Changing a minibinder against a T5 Orf172 domain protein

The target is a bacterial protein, the Bacteriophage T5 Orf172 DNA-binding domain-containing protein.

Target sequence: MRMRFRTCYLYVLPLAYEDILKLGISHDPLARAQAFSRRYYEFFDLSRSLLVEFDSRREAQARETELHRKLRDWNAVQPITVPGVAEGKTEWYRGAYAALLADISDDAASGYTVHAPALGWW

Starting binder sequence: SQLYQAMVEVQSYAAANSGNPKLEGLASFLEELMGKFKGEPKLVRKLKELHKRAKELEKAGLSPEEAKNEAYKIINELARFIKRLQQ

In silico complex, binder last:
């Protein structure tokens, strides 16, 4: 029996005008970014965005959970500018970009496909 | 409500100091909040705790990057605390 593999992304989306970022997973990071703002390319700083590719949602979720634990001290309240209907209200991290980038560099060293920055991906 | 206004103050401070929060400025801000929100005793107690931590960190000889990170941690902890009080 052949398993179907569908790429699931861990995404890091810094805001354009604050030192705060959203961390999450999605099979479709573009659709996810658009859920936060129709003008996602102005709302987020895509020049500092990061993407890590995983073979499955389960694998991406495991990595996301690990990063949430590691980033606990940077965990922040969702920015007031974010629509209240957007999911992932607790996965915001203020001042964490350098620490997160360093951790994600380990994923590249482990052989995962990493887009750092992911600007050209959008 | 007073807690909603406190959250607005903290979020506005975080935005205004984005990328460059300073411990001495943060300590001053925490003192200001203690005065503004005297009617919220749980919040005032937390503000005093965080203010003491900020003052101690000012003296710790931290590198600029370390001091910035500690300031962010205090801001984030305060915002999370206010959020919990609102629940």
């Amino acid at each position: 029996m052949r398993m179907r593999f569908r790429t699931c992304y861990l995404y890091v989306l810094p805001l354009a005008y604050e030192d705060i970022l959203k961390l999450g997973i999605s099979h479709d990071p573009l659709a996810r970014a658009q859920a936060f703002s129709r003008r996602y390319y102005e709302f987020f700083d895509l020049s500092r965005s990061l993407l890590v590719e995983f073979d499955s949602r389960r694998e991406a979720q495991a990595r996301e959970t690990e990063l949430h634990r590691k980033l606990r001290d940077w965990n922040a309240v969702q920015p007031i500018t974010v629509p209240g209907v957007a999911e992932g209200k607790t996965e915001w991290y203020r001042g964490a970009y350098a620490a997160l980038l360093a951790d994600i560099s380990d994923d590249a060293a482990s052989g995962y496909t990493v887009h750092a920055p992911a600007l050209g991906w959008w | 409500s007073q807690l909603y206004q406190a959250m607005v103050e903290v979020q506005s401070y975080a935005a205004a100091n984005s990328g460059n929060p300073k411990l001495e400025g943060l300590a001053s801000f925490l003192e200001e909040l203690m005065g503004k929100f005297k009617g919220e005793p749980k919040l005032v107690r937390k503000l005093k705790e965080l203010h003491k931590r900020a003052k101690e960190l000012e003296k710790a000889g931290l590198s600029p990057e370390e001091a910035k990170n500690e300031a962010y941690k205090i801001i984030n902890e305060l915002a999370r605390f206010i959020k919990r009080l609102q629940q």

Every structure here, and every verdict on whether a change strengthens, weakens or preserves binding, is computed rather than measured.

The first variant puts phenylalanine in place of Lys83, which lies in the binder's fourth helix and rests against Val77 in a target loop. The way I see it, the change is a non-event for predicted binding. The ring touches Val77 just as the lysine did, suggesting that either side chain offers enough nonpolar surface. The starting design remains the incumbent, the best so far and the basis for the next change.

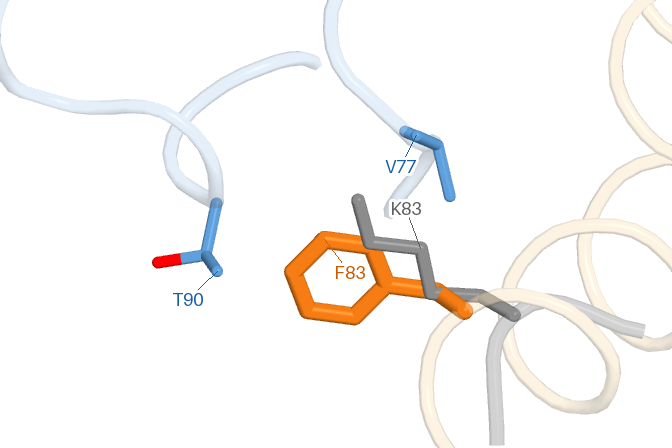
Phenylalanine in place of Lys83 near Val77 and Thr90, with the old side chain gray, the new one orange and target residues blue. Dashes in these pictures mark polar contacts in a single prediction; the text counts only contacts that most of the models share.

Next come two changes in the same helix, aspartate in place of Tyr72 and leucine in place of Arg80. The tyrosine hydrogen-bonds to the target's Asp19 and lies against its Arg94 and Gly95, while the arginine hydrogen-bonds to the backbone of target Asn75. As for this pair, the binder ends up with far worse predicted binding, and the model cannot place it reliably. Aspartate may repel Asp19, and leucine's side chain cannot hydrogen-bond, but their effects cannot be separated.

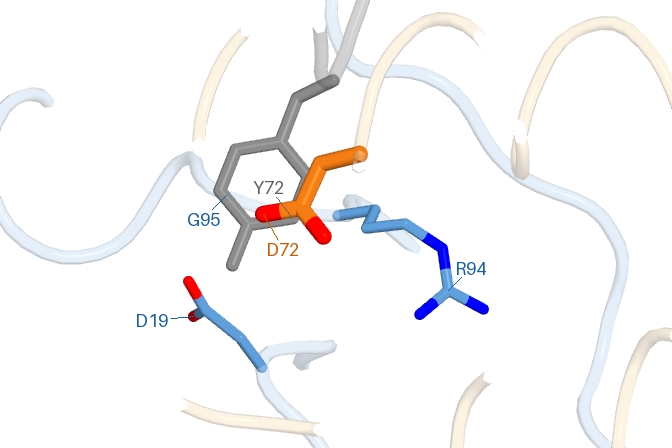
Aspartate in place of Tyr72, with the target's Asp19, Arg94 and Gly95.

Ser18, in a binder loop, touches the target's Glu18 and hydrogen-bonds to the backbone of its Asp19. Tyrosine in place of this serine leaves the design a weaker binder in the prediction. No dependable bound arrangement emerges. A large ring probably cannot fit where the small serine reaches the backbone.

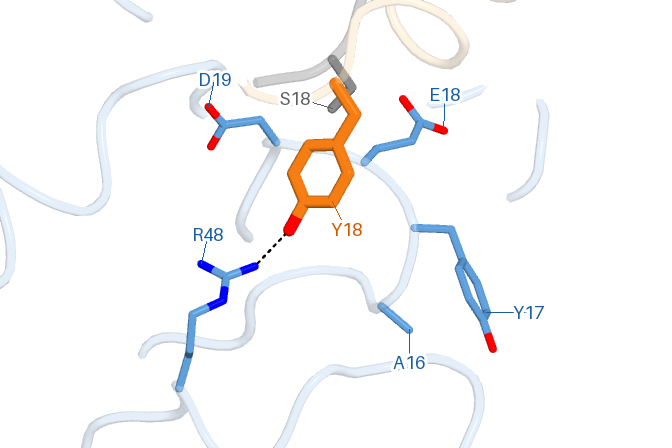
Tyrosine in place of Ser18, beside the target's Tyr17, Glu18 and Asp19.

Another variant has glutamine in place of Asn76, a fourth-helix residue that hydrogen-bonds to the target backbone at Trp74 and Arg94 and also touches Asn75 and Ala76. Against the target, it is predicted to perform far worse than the incumbent. Its position is uncertain, but since glutamine keeps the amide and adds only one carbon, the likely problem is reach: those hydrogen bonds seem to need an exact length.

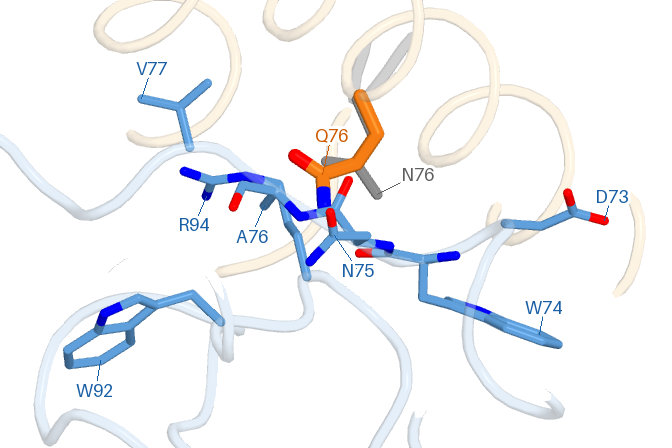
Glutamine in place of Asn76, laid onto the earlier design's pose near the target's Trp74, Asn75 and Arg94.

One helical turn along, lysine goes in place of the binder's Ala79, which sits against target Val77. For this variant, the modelled interface binds worse, and there is no trustworthy structure to inspect. The target's Arg94 is nearby, so a second positive charge may be unwelcome.

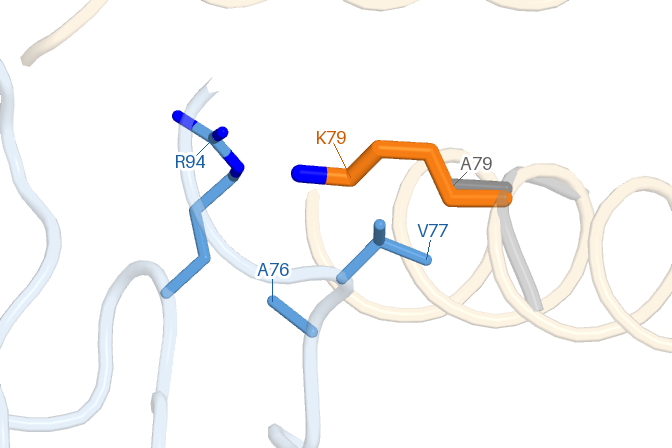
Lysine in place of Ala79, laid onto the earlier design's pose near the target's Ala76, Val77 and Arg94.

In the binder's first helix, glutamate goes in place of Ala14, whose methyl group meets Arg94 on a target strand. The calculations indicate that this strongly disfavors complex formation, and they settle on no clear binding position. Pairing an acid with arginine sounds attractive, but there may simply be too little room here for a long, charged side chain.

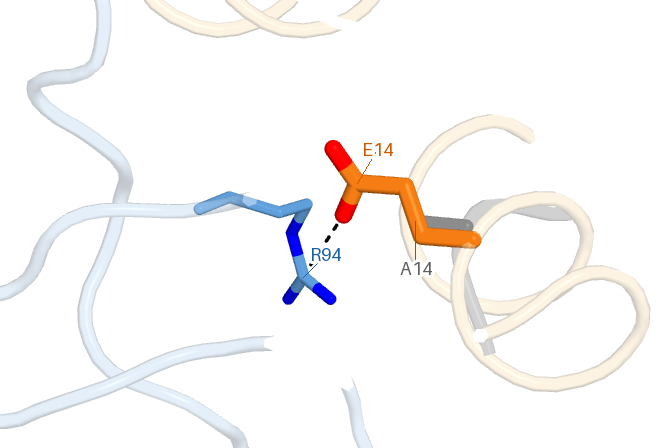
Glutamate in place of Ala14, with the target's Arg94.

Tyrosine in place of Ser18 returns, now with asparagine in place of Arg80. The old residues hydrogen-bond to the target backbone at Asp19 and Asn75, respectively. I read the pair as a large loss for predicted binding, with the complex poorly defined. Because the tyrosine alone cost less, the asparagine probably adds harm, perhaps by being too short to reach Asn75.

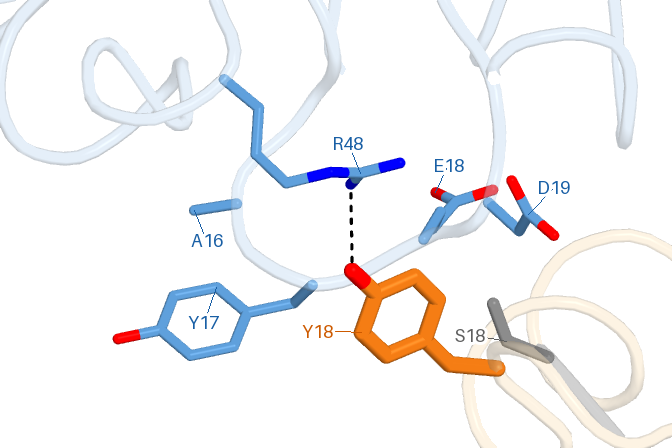
Tyrosine in place of Ser18 in the double variant, near the target's Tyr17, Glu18, Asp19 and Arg48.

Alanine in place of Met7 trims a first-helix side chain that leans on the target's Val77. With this change, the binder ends up binding worse in the model, which cannot dock it with confidence. The likely cost is the loss of nonpolar cover over the valine.

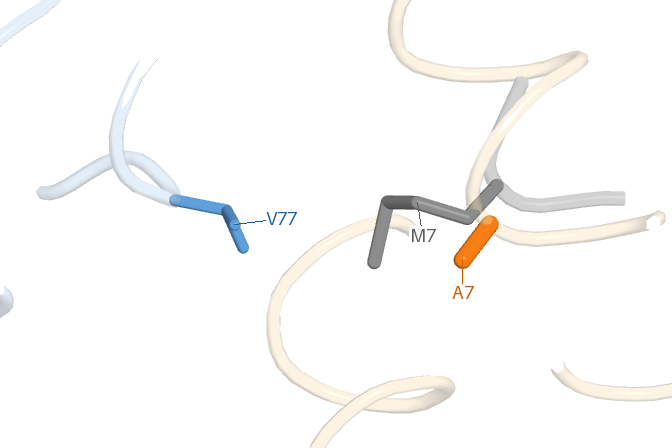
Alanine in place of Met7, with the target's Val77.

The next variant combines histidine in place of Ala15, in the first helix, with arginine in place of Ser18. Both old residues touch the target's Glu18, and the serine also bonds to its Asp19 backbone. Together the changes leave a much weaker predicted binder with no reliable placement. Arginine might seem to suit this acidic loop, yet like tyrosine it may be too bulky for the serine's spot. The histidine's share is unknown.

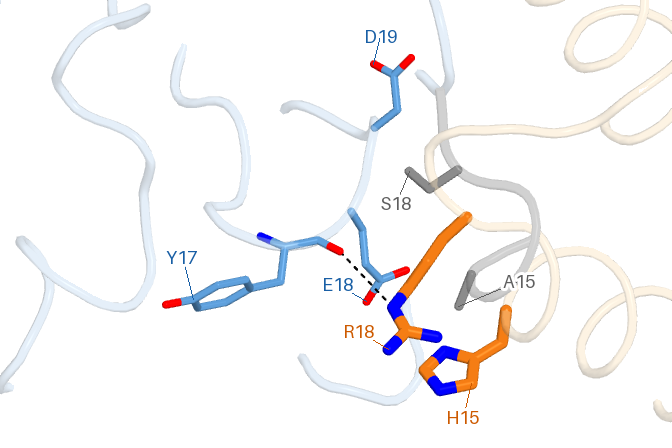
Arginine in place of Ser18 and histidine in place of Ala15, by the target's Tyr17, Glu18 and Asp19.

Lysine in place of Ala15 is then paired with phenylalanine in place of Lys83. The old residues contact the target's Glu18 and Val77, respectively. This variant is predicted to perform better than the incumbent and takes over, carrying both changes forward. Each new residue keeps its predecessor's partner. Elsewhere, the binder's Gln11 gains a hydrogen bond to the target's Ile80 backbone, Ser18 settles against Asp19, and Lys73 forms a salt bridge with Asp73. Phenylalanine alone was neutral, which points to Lys15, or the combination, as the cause. Its positive charge plausibly suits the acidic loop, although Lys15 shows no salt bridge.

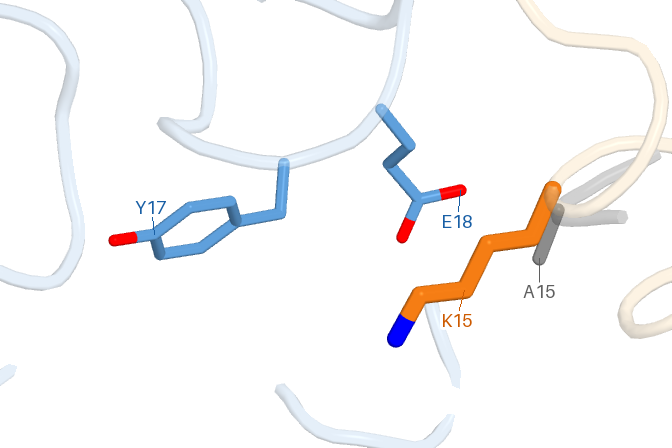
Lysine in place of Ala15, with the target's Tyr17 and Glu18.

On this new background, lysine goes in place of Gly19, a binder loop residue that only grazes the target's Asp19. The computed interface binds far worse, and the binder finds no convincing seat. So faint a contact does not explain the result. Possibly the loop needs a backbone shape that glycine adopts most easily.

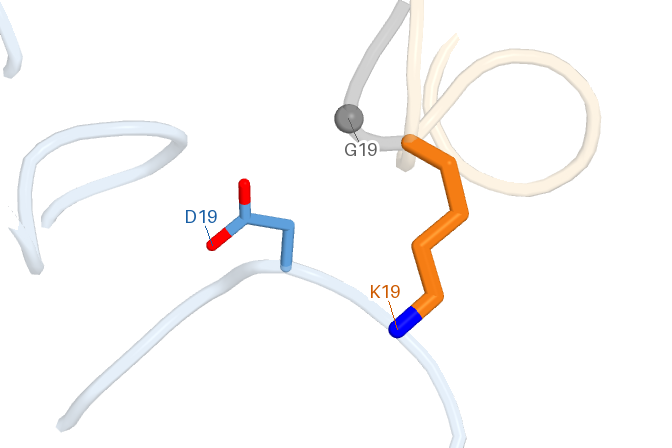
Lysine in place of Gly19, with the target's Asp19.

Tryptophan in place of Met7 enlarges the binder side chain that meets target Val77. According to the calculations, this strongly disfavors the complex, whose geometry becomes uncertain. With alanine also having fared poorly, the site seems to want a medium-sized, flexible side chain, and a rigid double ring probably crowds it.

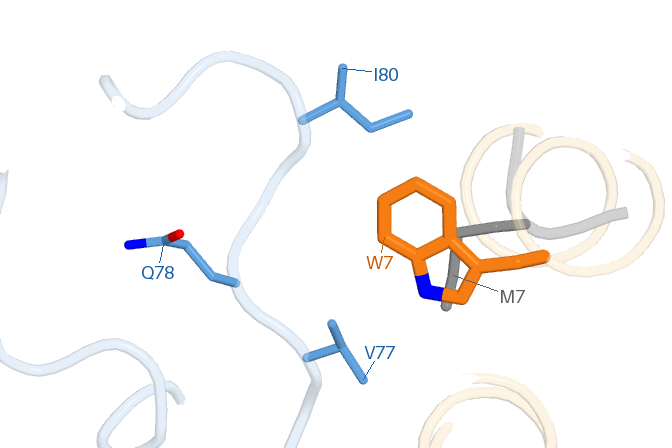
Tryptophan in place of Met7, near the target's Val77, Gln78 and Ile80.

Glutamate in place of Ala79 revisits the fourth-helix position that touches target Val77. As I see it, this is a large gain for predicted binding, and the variant becomes the incumbent. Glu79 still touches Val77, and it adds a hydrogen bond to that residue's backbone and a salt bridge with Arg94. The binder's Tyr4 and Met7 now reach the target's Ile80. Binder Asn76 trades its snug contact with Arg94 for another hydrogen bond to it, while Ser18 loses its close fit against Glu18 and Asp19. Charge matching is the likely reason for the gain, and would also explain why lysine did badly here.

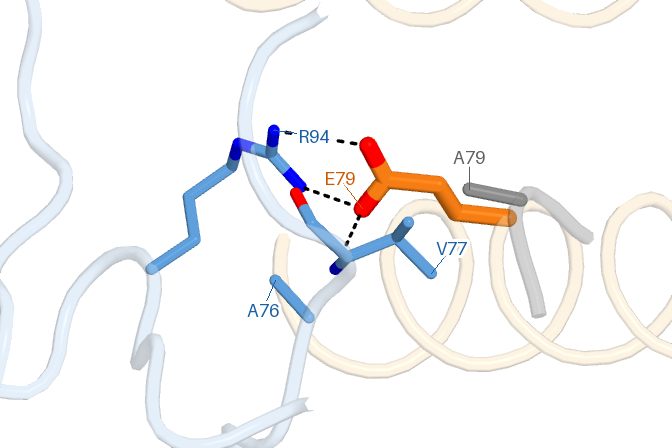
Glutamate in place of Ala79, with the target's Ala76, Val77 and Arg94.

Lysine in place of Asn76 comes next, together with proline in place of Glu79. The asparagine hydrogen-bonds to the target's Trp74 and Arg94, and the glutamate engages Val77 and Arg94. The binder ends up with far worse predicted binding and no credible docked structure. Either change could be responsible: lysine brings extra length and a positive charge near Arg94, while proline removes the salt bridge and may distort the helix.

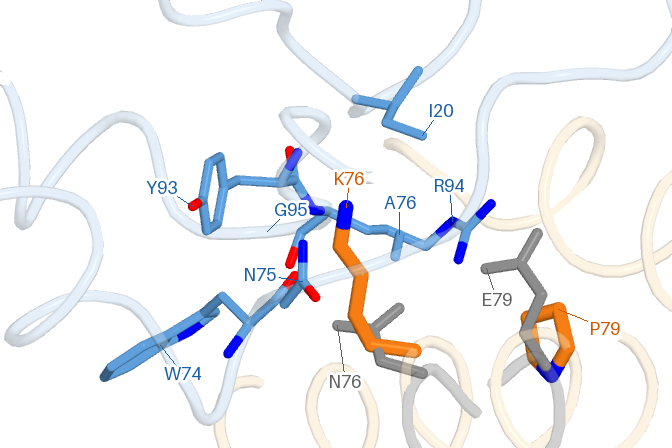
Lysine in place of Asn76 and proline in place of Glu79, laid onto the earlier design's pose near the target's Trp74, Asn75, Ala76 and Arg94.

Glutamate in place of Arg80 reverses the charge of the binder residue that touches target Asn75 and bonds to its backbone. This leaves a weaker binder in the model. Glu80 forms a salt bridge with the target's Lys89, but its own contacts with Asn75 disappear, as does the one made by binder Asn76. The new ion pair apparently does not repay the lost hold on that loop.

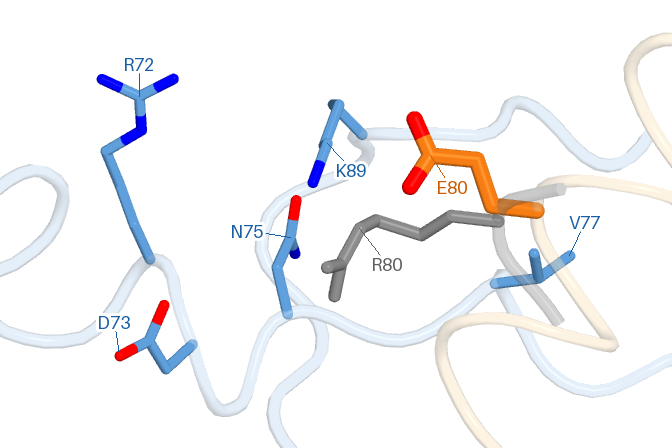
Glutamate in place of Arg80, with target residues including Asn75 and Lys89.

Isoleucine goes in place of Lys73, a fourth-helix residue lying against Asp73 in a target helix. This variant is expected to perform better against the target and becomes the incumbent. Ile73 keeps the contact with Asp73, and the binder's Ser18 again touches target Glu18. A positive charge is evidently dispensable here. A compact nonpolar side chain may fit more neatly, though the contacts do not fully explain the gain.

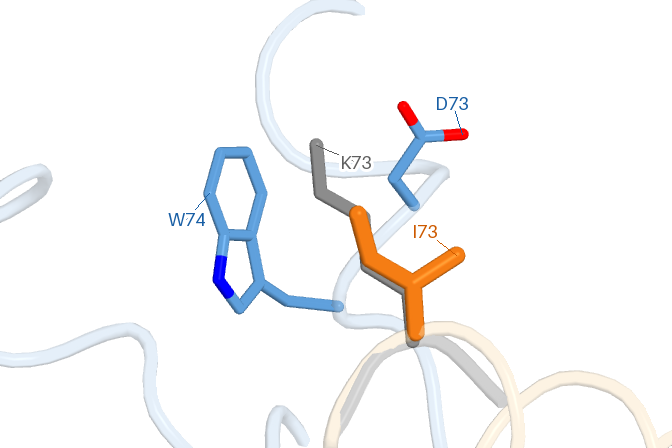
Isoleucine in place of Lys73, with the target's Asp73 and Trp74.

That variant is the best overall. It carries Lys15, Ile73, Glu79 and Phe83, has a confidently modelled interface, and is predicted to bind far better than the starting design.

Final binder sequence: SQLYQAMVEVQSYAKANSGNPKLEGLASFLEELMGKFKGEPKLVRKLKELHKRAKELEKAGLSPEEAKNEAYIIINELERFIFRLQQ

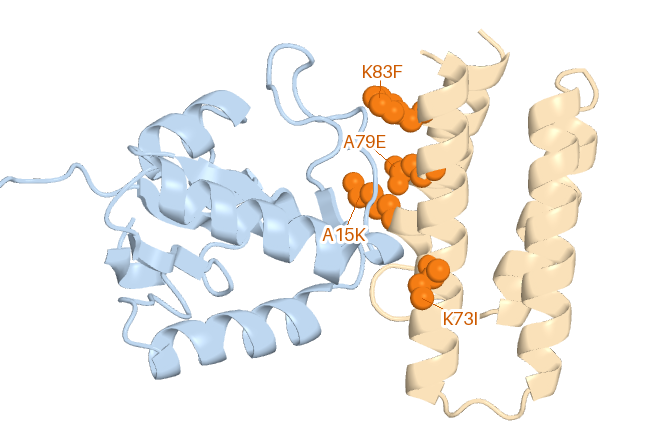
The final complex, with the target pale blue, the binder pale orange and the side chains that differ from the start as orange spheres.

For this target, the predictions favor a binder that holds the loop from Asn75 to Ile80 and the neighboring Arg94. On the binder's fourth helix, that means asparagine at 76 and arginine at 80 for backbone hydrogen bonds, and glutamate at 79 to pair with Arg94. Isoleucine is preferred to lysine at 73, while 83 accepts lysine or phenylalanine. Tyr72 spans the target's Asp19 and Arg94 and seems worth keeping, though it was never changed alone.

On the first helix, they favor methionine at 7 against the target's Val77 and Ile80, a small residue at 14, and probably lysine at 15 facing Glu18. Tyr4, Val8 and Gln11 also meet Ile80, but no alternatives were tried. The following binder loop does best with Ser18 and Gly19.

The predictions disfavor bulk at binder positions 14, 18 and 19, a much smaller or larger residue at 7, a longer one at 76, a positive charge at 79 and a negative one at 80. An opposite charge nearby is not reason enough for a change: the new side chain should also fit the space and preserve the hydrogen bonds to the target's backbone.